# A nanobody against the thiol-disulfide isomerase TrbB

The starting design is a nanobody of 119 residues set against TrbB, the pilin assembly thiol-disulfide isomerase of the type-F conjugative transfer system in Gammaproteobacteria. All structures and binding effects described here are computed, and none is an experimental observation.

Target sequence: MPFLRTLVLAFLIHATTAHAAMQNQYALVFFFESTCPYCHKTAPKITRLGERFQLPVYAFSVDGPGIPGFEVPIPVTPEIGKTFFPGQRKTVMPATFLMNVNSRKFSRLSIGDVPESTLAHSIQNALNDPRVQEALQ

Starting design: QWQLVESGGGLVQAGGSLRLSCTASGFTLSNYVVGWYRQTAGNEREWVAFILVDGYTIYADSVKGRFTISRDNAKNTVYLQMNSLKPEDTAVYYCAAGNTRPLGLDRYWGQGTPVTVSS

In silico complex, binder last:
């Protein structure tokens, strides 16, 4: 049975390497407006889910100021806004994305304030979906 | 106990250069988004430059091409190289670490380093 042992070892090494690479390359992206009540409600959910899924969080403020939990947000430049919200003059806040930090490709997870369990399910599904994973390469 | 300390400010003539430093103690700064802000008397703080965890940089239009933000992970330090300084750059400069994972929010700002650009 040396051929079967060789195949199993090669298969395990390949699968382990691919899985680790995908986990290390993703981040949550959280867009908010500082005065938006739904954004304030969503922020602690983003914090907890970033910890739960071991994903870094990049928080962007469309109007500049921070909110509790994200007091030093990244400013939304026109270029960043055009990238995430192409063709839109108004953006619905909050918005949450899963991003591959290497390719800068992303998939939308939510618009508006949604239950934490709904957002957790969206994150888990995106991380486990081969079609999403391929699209974000 | 974690903190951020800014240094490198001072008095400089217009057209001159300064390098500001932001050094973290008690935590690993490379795990954070780091921003430089500045504030003049009677005004709100305005952002100047950001460096993301992956090294991507963002600049305010007013400093683009003159200022460079960089990171030295071995020294747990972020720099702001300020060239071609103008009197309008006169401010107290602050660094701040933005959470990629929230840690407790009271200590994300340094105390500031004053910069004066004389004409």
């Amino acid at each position: 049975m040396p051929f079967l042992r060789t195949l199993v070892l090669a298969f395990l090494i390949h699968a382990t390497t691919a899985h680790a690479a995908m986990q290390n390359q993703y981040a949550l992206v959280f867009f908010f407006e500082s005065t938006c009540p739904y954004c304030h409600k969503t922020a602690p959910k983003i914090t907890r889910l970033g910890e739960r899924f071991q994903l870094p969080v990049y928080a962007f403020s469309v109007d500049g100021p921070g909110i509790p939990g994200f007091e030093v947000p990244i400013p939304v430049t026109p270029e960043i806004g055009k990238t995430f919200f192409p063709g839109q003059r108004k953006t619905v806040m909050p918005a949450t994305f899963l991003m591959n930090v290497n390719s800068r490709k992303f998939s939308r997870l939510s618009i508006g304030d949604v239950p934490e369990s709904t957002l957790a399910h969206s994150i888990q599904n995106a991380l486990n979906d081969p079609r999403v994973q391929e699209a974000l390469q | 106990q974690w903190q951020l300390v800014e240094s490198g400010g001072g008095l400089v003539q217009a057209g001159g250069s300064l390098r500001l430093s932001c050094t973290a103690s008690g935590f690993t700064l490379s795990n954070y988004v780091v921003g430089w802000y500045r504030q003049t008397a009677g005004n709100e703080r305005e952002w100047v430059a950001f460096i993301l965890v992956d090294g991507y940089t963002i600049y305010a239009d007013s400093v683009k091409g003159r200022f460079t933000i960089s990171r030295d992970n071995a020294k747990n330090t972020v720099y702001l190289q300020m060239n071609s300084l103008k009197p309008e750059d006169t401010a107290v400069y602050y660094c701040a670490a933005g959470n990629t994972r929230p840690l407790g929010l009271d200590r994300y700002w340094g105390q500031g380093t004053p910069v004066t650009v004389s004409s």

Numbering runs sequentially along each chain and follows no antibody scheme. The binder gathers around the target stretch from V72 to T77. Its Y37, F50, A96 and W109 meet target V72, its V33, F50 and L52 meet target I74, and its W47 lies against target P75 and T77.

In CDR2, binder D54 forms a salt bridge with target R104, which binder Y56 also touches. In CDR3, T100 makes a backbone-to-backbone hydrogen bond with target V57 and rests on target Y58, while P102 reaches target T47.

## CDR2 and the surface around target Y58

D54F is predicted to strengthen binding, and the variant becomes the incumbent. The binder gives up its salt bridge, and the new ring lies against target Y58, M99, V101 and R104. Covering this largely nonpolar patch is probably worth more than a charge pair that must compete with water.

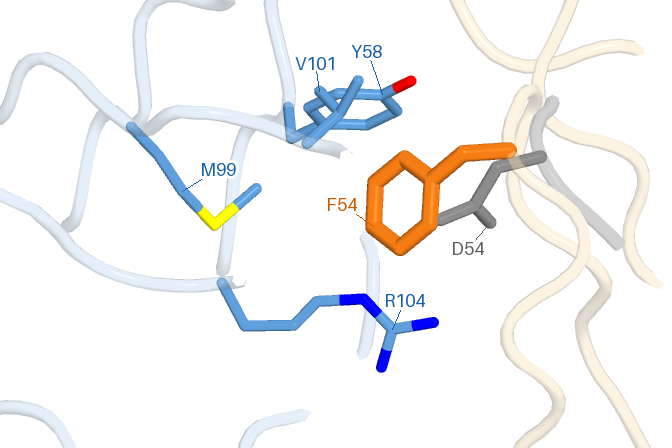
D54F beside target Y58, M99, V101 and R104, with the old side chain in gray, the new one in orange and target residues in blue. Only one of the repeated predictions is pictured each time, with dashes for its possible hydrogen bonds; the text counts only contacts that most of the models share.

With L52S, predicted affinity falls sharply, and leucine stays. Binder L52 spans target Y58 and I74 in the incumbent. The serine variant cannot be placed reliably, so its contacts are unknown, but a small polar side chain is unlikely to replace that hydrophobic bridge.

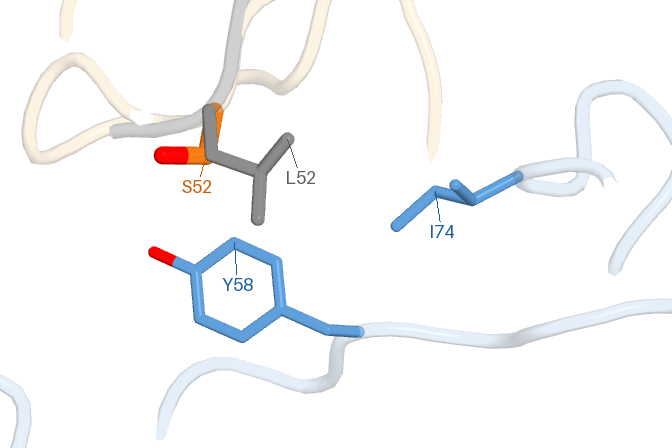
L52S with target Y58 and I74.

## CDR3 at target E51 and V72

P102K is predicted to be harmless but brings no gain, and it is not carried forward. Binder P102 touches target E51 in this incumbent. Lysine could in principle pair with that glutamate, yet it settles on no target residue.

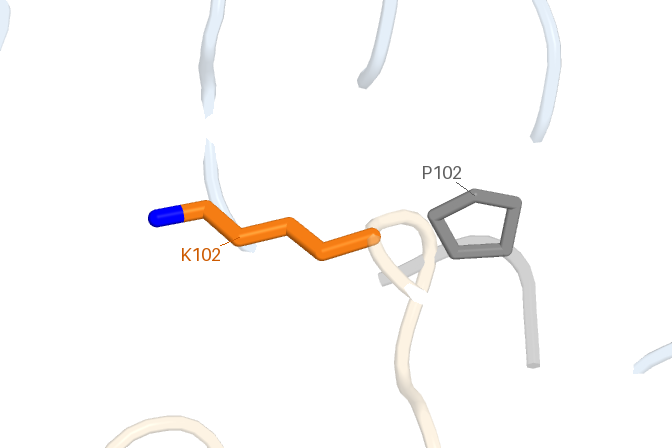
P102K, with the old binder laid onto the new pose and no target residue near enough to draw.

R107G gives a far better predicted binder and takes over as the incumbent. The arginine has no lasting contact with the target, and the glycine only grazes target E71 and V72. Binder Y37 also leaves V72, so added packing hardly explains the gain. Removing a long, charged side chain may let CDR3 settle more comfortably.

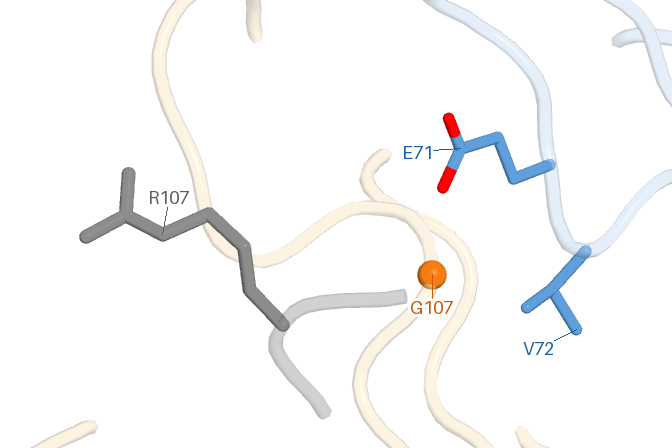
R107G near target E71 and V72, with the old binder laid onto the new pose.

Made again on the incumbent that carries D54F+R107G, P102K is predicted to be very harmful. Here the proline lies along a target helix at T47, G50 and E51. Lysine again finds no stable partner, although binder F54 picks up target R104, a contact that comes and goes between models. The same edit seems to cost more once the proline is better seated.

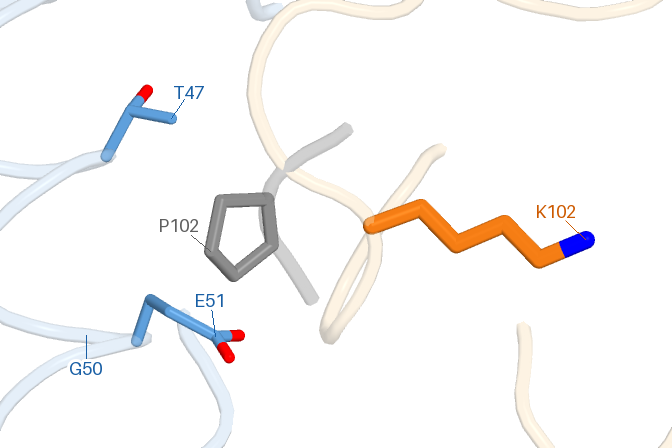
P102K with target T47, G50 and E51.

## The patch at target M99 and V101

Predicted affinity falls steeply with F54T, and the incumbent stands. Binder F54 covers target Y58, M99 and V101, whereas threonine keeps only V101. The shorter, more polar side chain appears unable to span the patch.

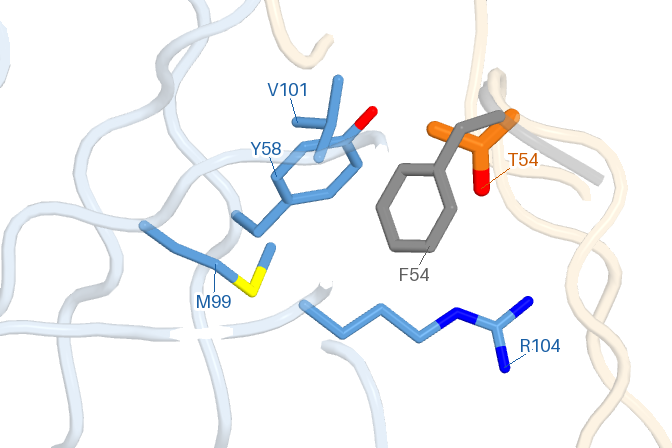
F54T with target Y58, M99, V101 and R104.

## CDR3 along target G69 to I74

D106F is predicted to weaken binding greatly and is set aside. Binder D106 sits against target G69 and E71, but the phenylalanine merely brushes E71. Binder W109 also loses target V72, while F54 gains target R104. The bulky ring may disturb the base of CDR3 without finding a nonpolar surface to cover.

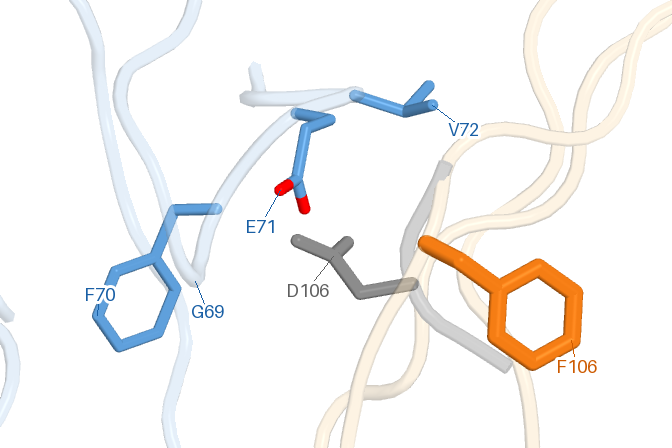
D106F with target G69, F70, E71 and V72.

D106L is a poorer predicted binder than the incumbent, though the loss is smaller. Leucine makes only glancing contact with target G69 and E71, and binder F54 again gains target R104. Both hydrophobic replacements loosen the local contacts, which suggests that the compact, polar aspartate fits this loop better. It is retained.

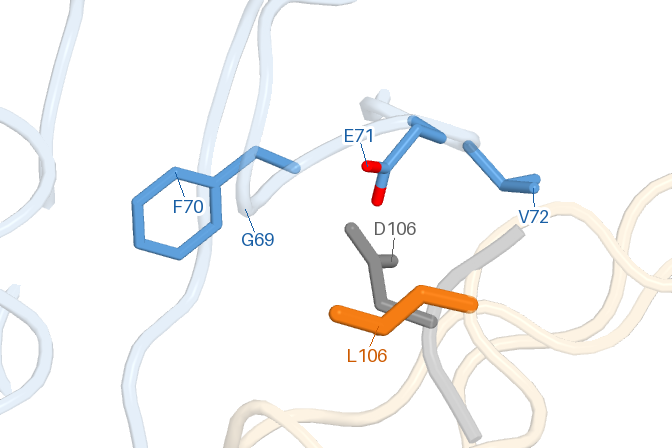
D106L with target G69, F70, E71 and V72.

With G107N, predicted affinity rises, and this variant becomes the incumbent. Where glycine scarcely reaches the target, asparagine hydrogen-bonds to target E71 and rests on V72. Elsewhere, binder F54 gains target R104 and binder L103 gains target T47. The amide seems small enough to fit where arginine does not, while offering a donor that glycine lacks.

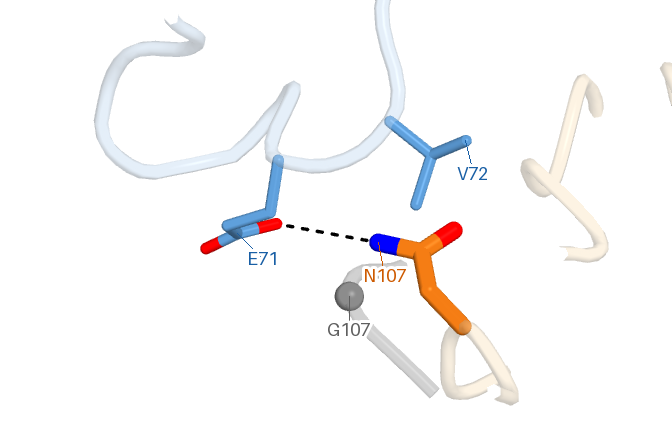
G107N with target E71 and V72.

G98Y is predicted to be harmful, so glycine remains. Binder G98 only skims target V72, whereas tyrosine lies against both V72 and I74, and binder Y56 gains target I80. These added contacts do not explain the loss. The loop may need the flexibility or small size of glycine.

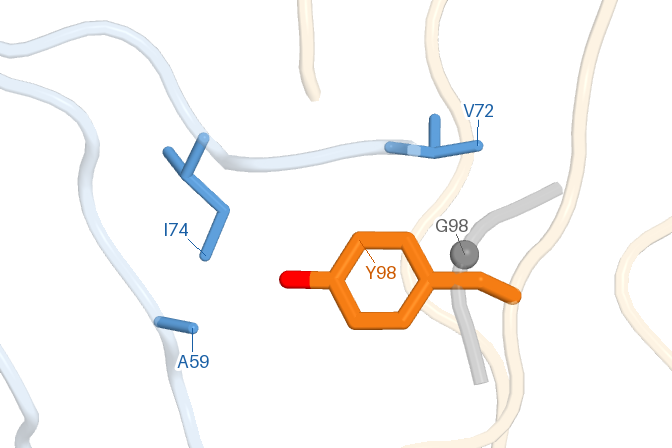
G98Y with target A59, V72 and I74.

## The CDR2 turn and target R104

G55L leaves predicted affinity about level and is not adopted. Neither glycine nor leucine at this binder position holds a contact with the target, so the added side chain probably has nothing to cover. Binder L103 slips off target T47 at no evident cost.

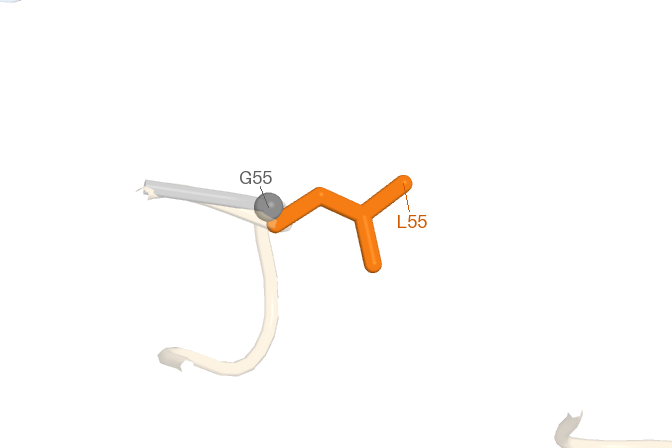
G55L, with no target residue near enough to draw.

F54D, a return to the starting residue, makes a much poorer predicted binder, and phenylalanine is kept. The salt bridge to target R104 comes back in place of the ring's packing across target Y58, M99, V101 and R104. Binder V33, L52 and V53 all lose target Y58 as well, suggesting that the ring helps hold its neighbours against that tyrosine.

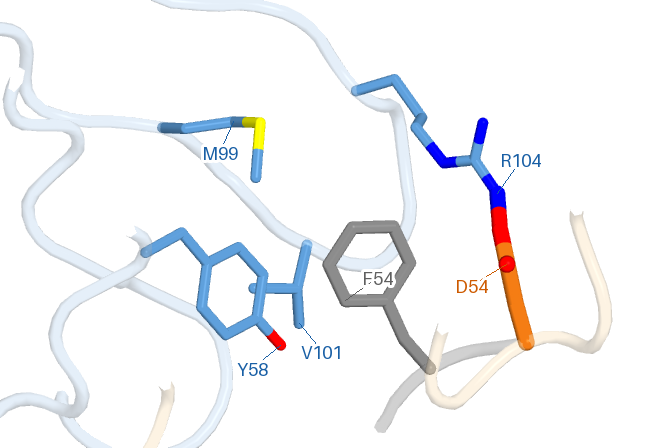
F54D with target Y58, M99, V101 and R104.

G55Y is predicted to be harmless, with no advantage that would displace the incumbent. Like glycine, tyrosine makes no persistent contact with the target. Binder position 55 appears to tolerate bulk because it lies outside the contact surface.

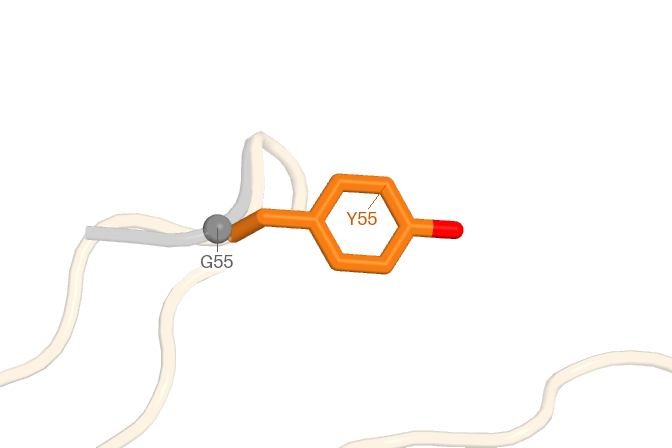
G55Y, with no target residue close enough to be shown.

Y56F is predicted to weaken binding severely and is dropped. Both rings rest on target R104, so the contacts leave the result unexplained. The edit removes only the hydroxyl of binder Y56, which may suit the polar surroundings of the arginine, though no specific hydrogen bond to the target is evident.

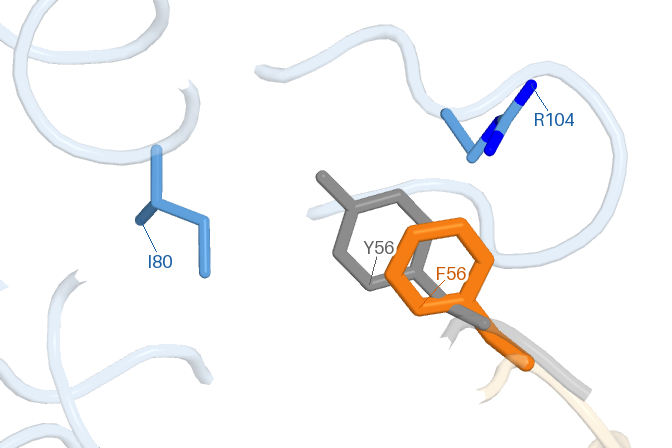
Y56F with target I80 and R104.

## Packing at target V72 and Y58

Predicted affinity falls a long way with A96V, and alanine stays. Either side chain touches target V72, and in the variant binder Y37 regains it too. However, binder N107 loses its hydrogen bond to target E71, L52 leaves target Y58, and L103 leaves target T47. The branched valine probably acts as a wedge, shifting the binder away from contacts elsewhere.

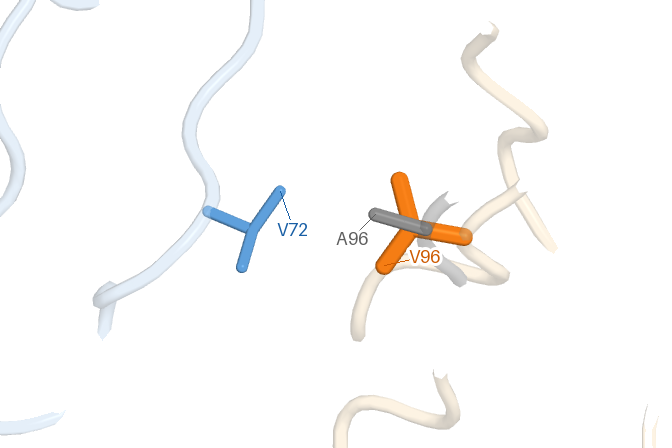
A96V with target V72.

F54V is predicted to be strongly harmful, leaving the incumbent in place. Of the patch formed by target Y58, M99, V101 and R104, valine keeps only a faint touch on Y58. Binder V53 loses target Y58 and L103 loses target T47, while Y37 gains target V72. Taken with aspartate and threonine, valine suggests that this position needs reach and breadth as well as hydrophobicity.

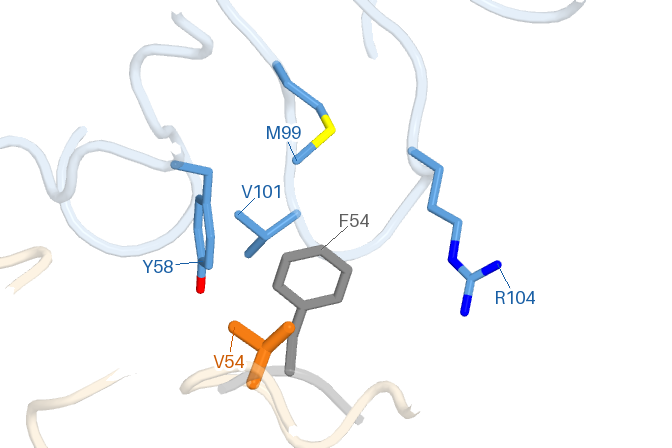
F54V with target Y58, M99, V101 and R104.

## The CDR3 tip and the target helix

P102L yields a far poorer predicted binder and is not kept. Binder P102 sits on target T47 and G50, whereas leucine meets target G50, Q54 and L55, and binder L103 loses target T47. Since lysine also fails to improve on it, proline plausibly supplies a compact, rigid shape that seats the loop on the helix.

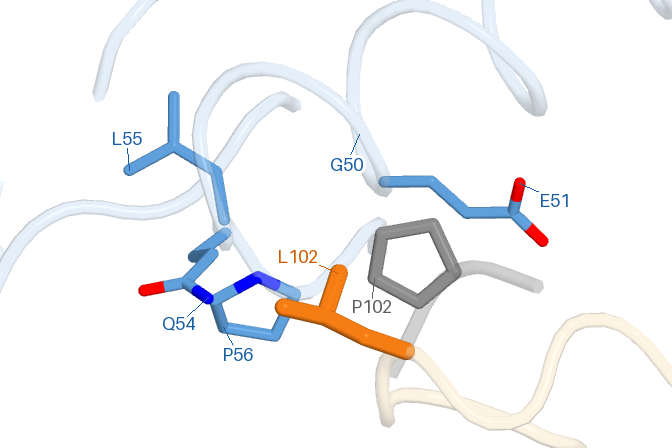
P102L near target G50, E51, Q54, L55 and P56, with the old binder laid onto the new pose.

## The interface as a whole

The best design is the incumbent established by G107N. It differs from the start by D54F+R107N and is a far better predicted binder, with a confidently modelled interface.

Final design: QWQLVESGGGLVQAGGSLRLSCTASGFTLSNYVVGWYRQTAGNEREWVAFILVFGYTIYADSVKGRFTISRDNAKNTVYLQMNSLKPEDTAVYYCAAGNTRPLGLDNYWGQGTPVTVSS

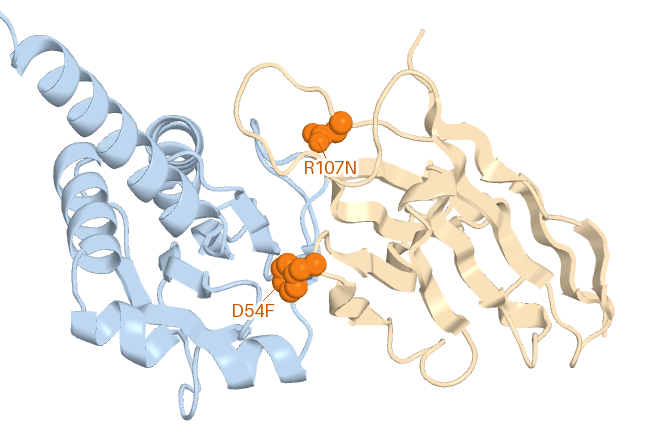
The final complex, with the target in pale blue, the binder in pale orange and the side chains that differ from the start as orange spheres.

The predictions favor a binder that covers the nonpolar surface around target Y58. A broad aromatic ring at binder position 54 spans target Y58, M99, V101 and R104, leucine at 52 bridges target Y58 and I74, and tyrosine at 56 lies on target R104 with its hydroxyl intact. Around target E71 and V72, compact binder residues are preferred: alanine at 96, glycine at 98, aspartate at 106 and a hydrogen-bonding asparagine at 107. Proline at 102 suits the target helix.

Other modelled contacts are untested by edits. They include binder V33, W47, F50 and W109 along target V72 to T77, the backbone bond from binder T100 to target V57, and a salt bridge from binder K64 to target E79. Binder position 55 accepts larger residues without predicted benefit.

The predictions argue against short side chains at binder positions 52 and 54, removing the hydroxyl at 56, replacing a well-seated P102, and keeping arginine at 107. They also disfavor added hydrophobic bulk at 96, 98 or 106, even where it creates new contacts.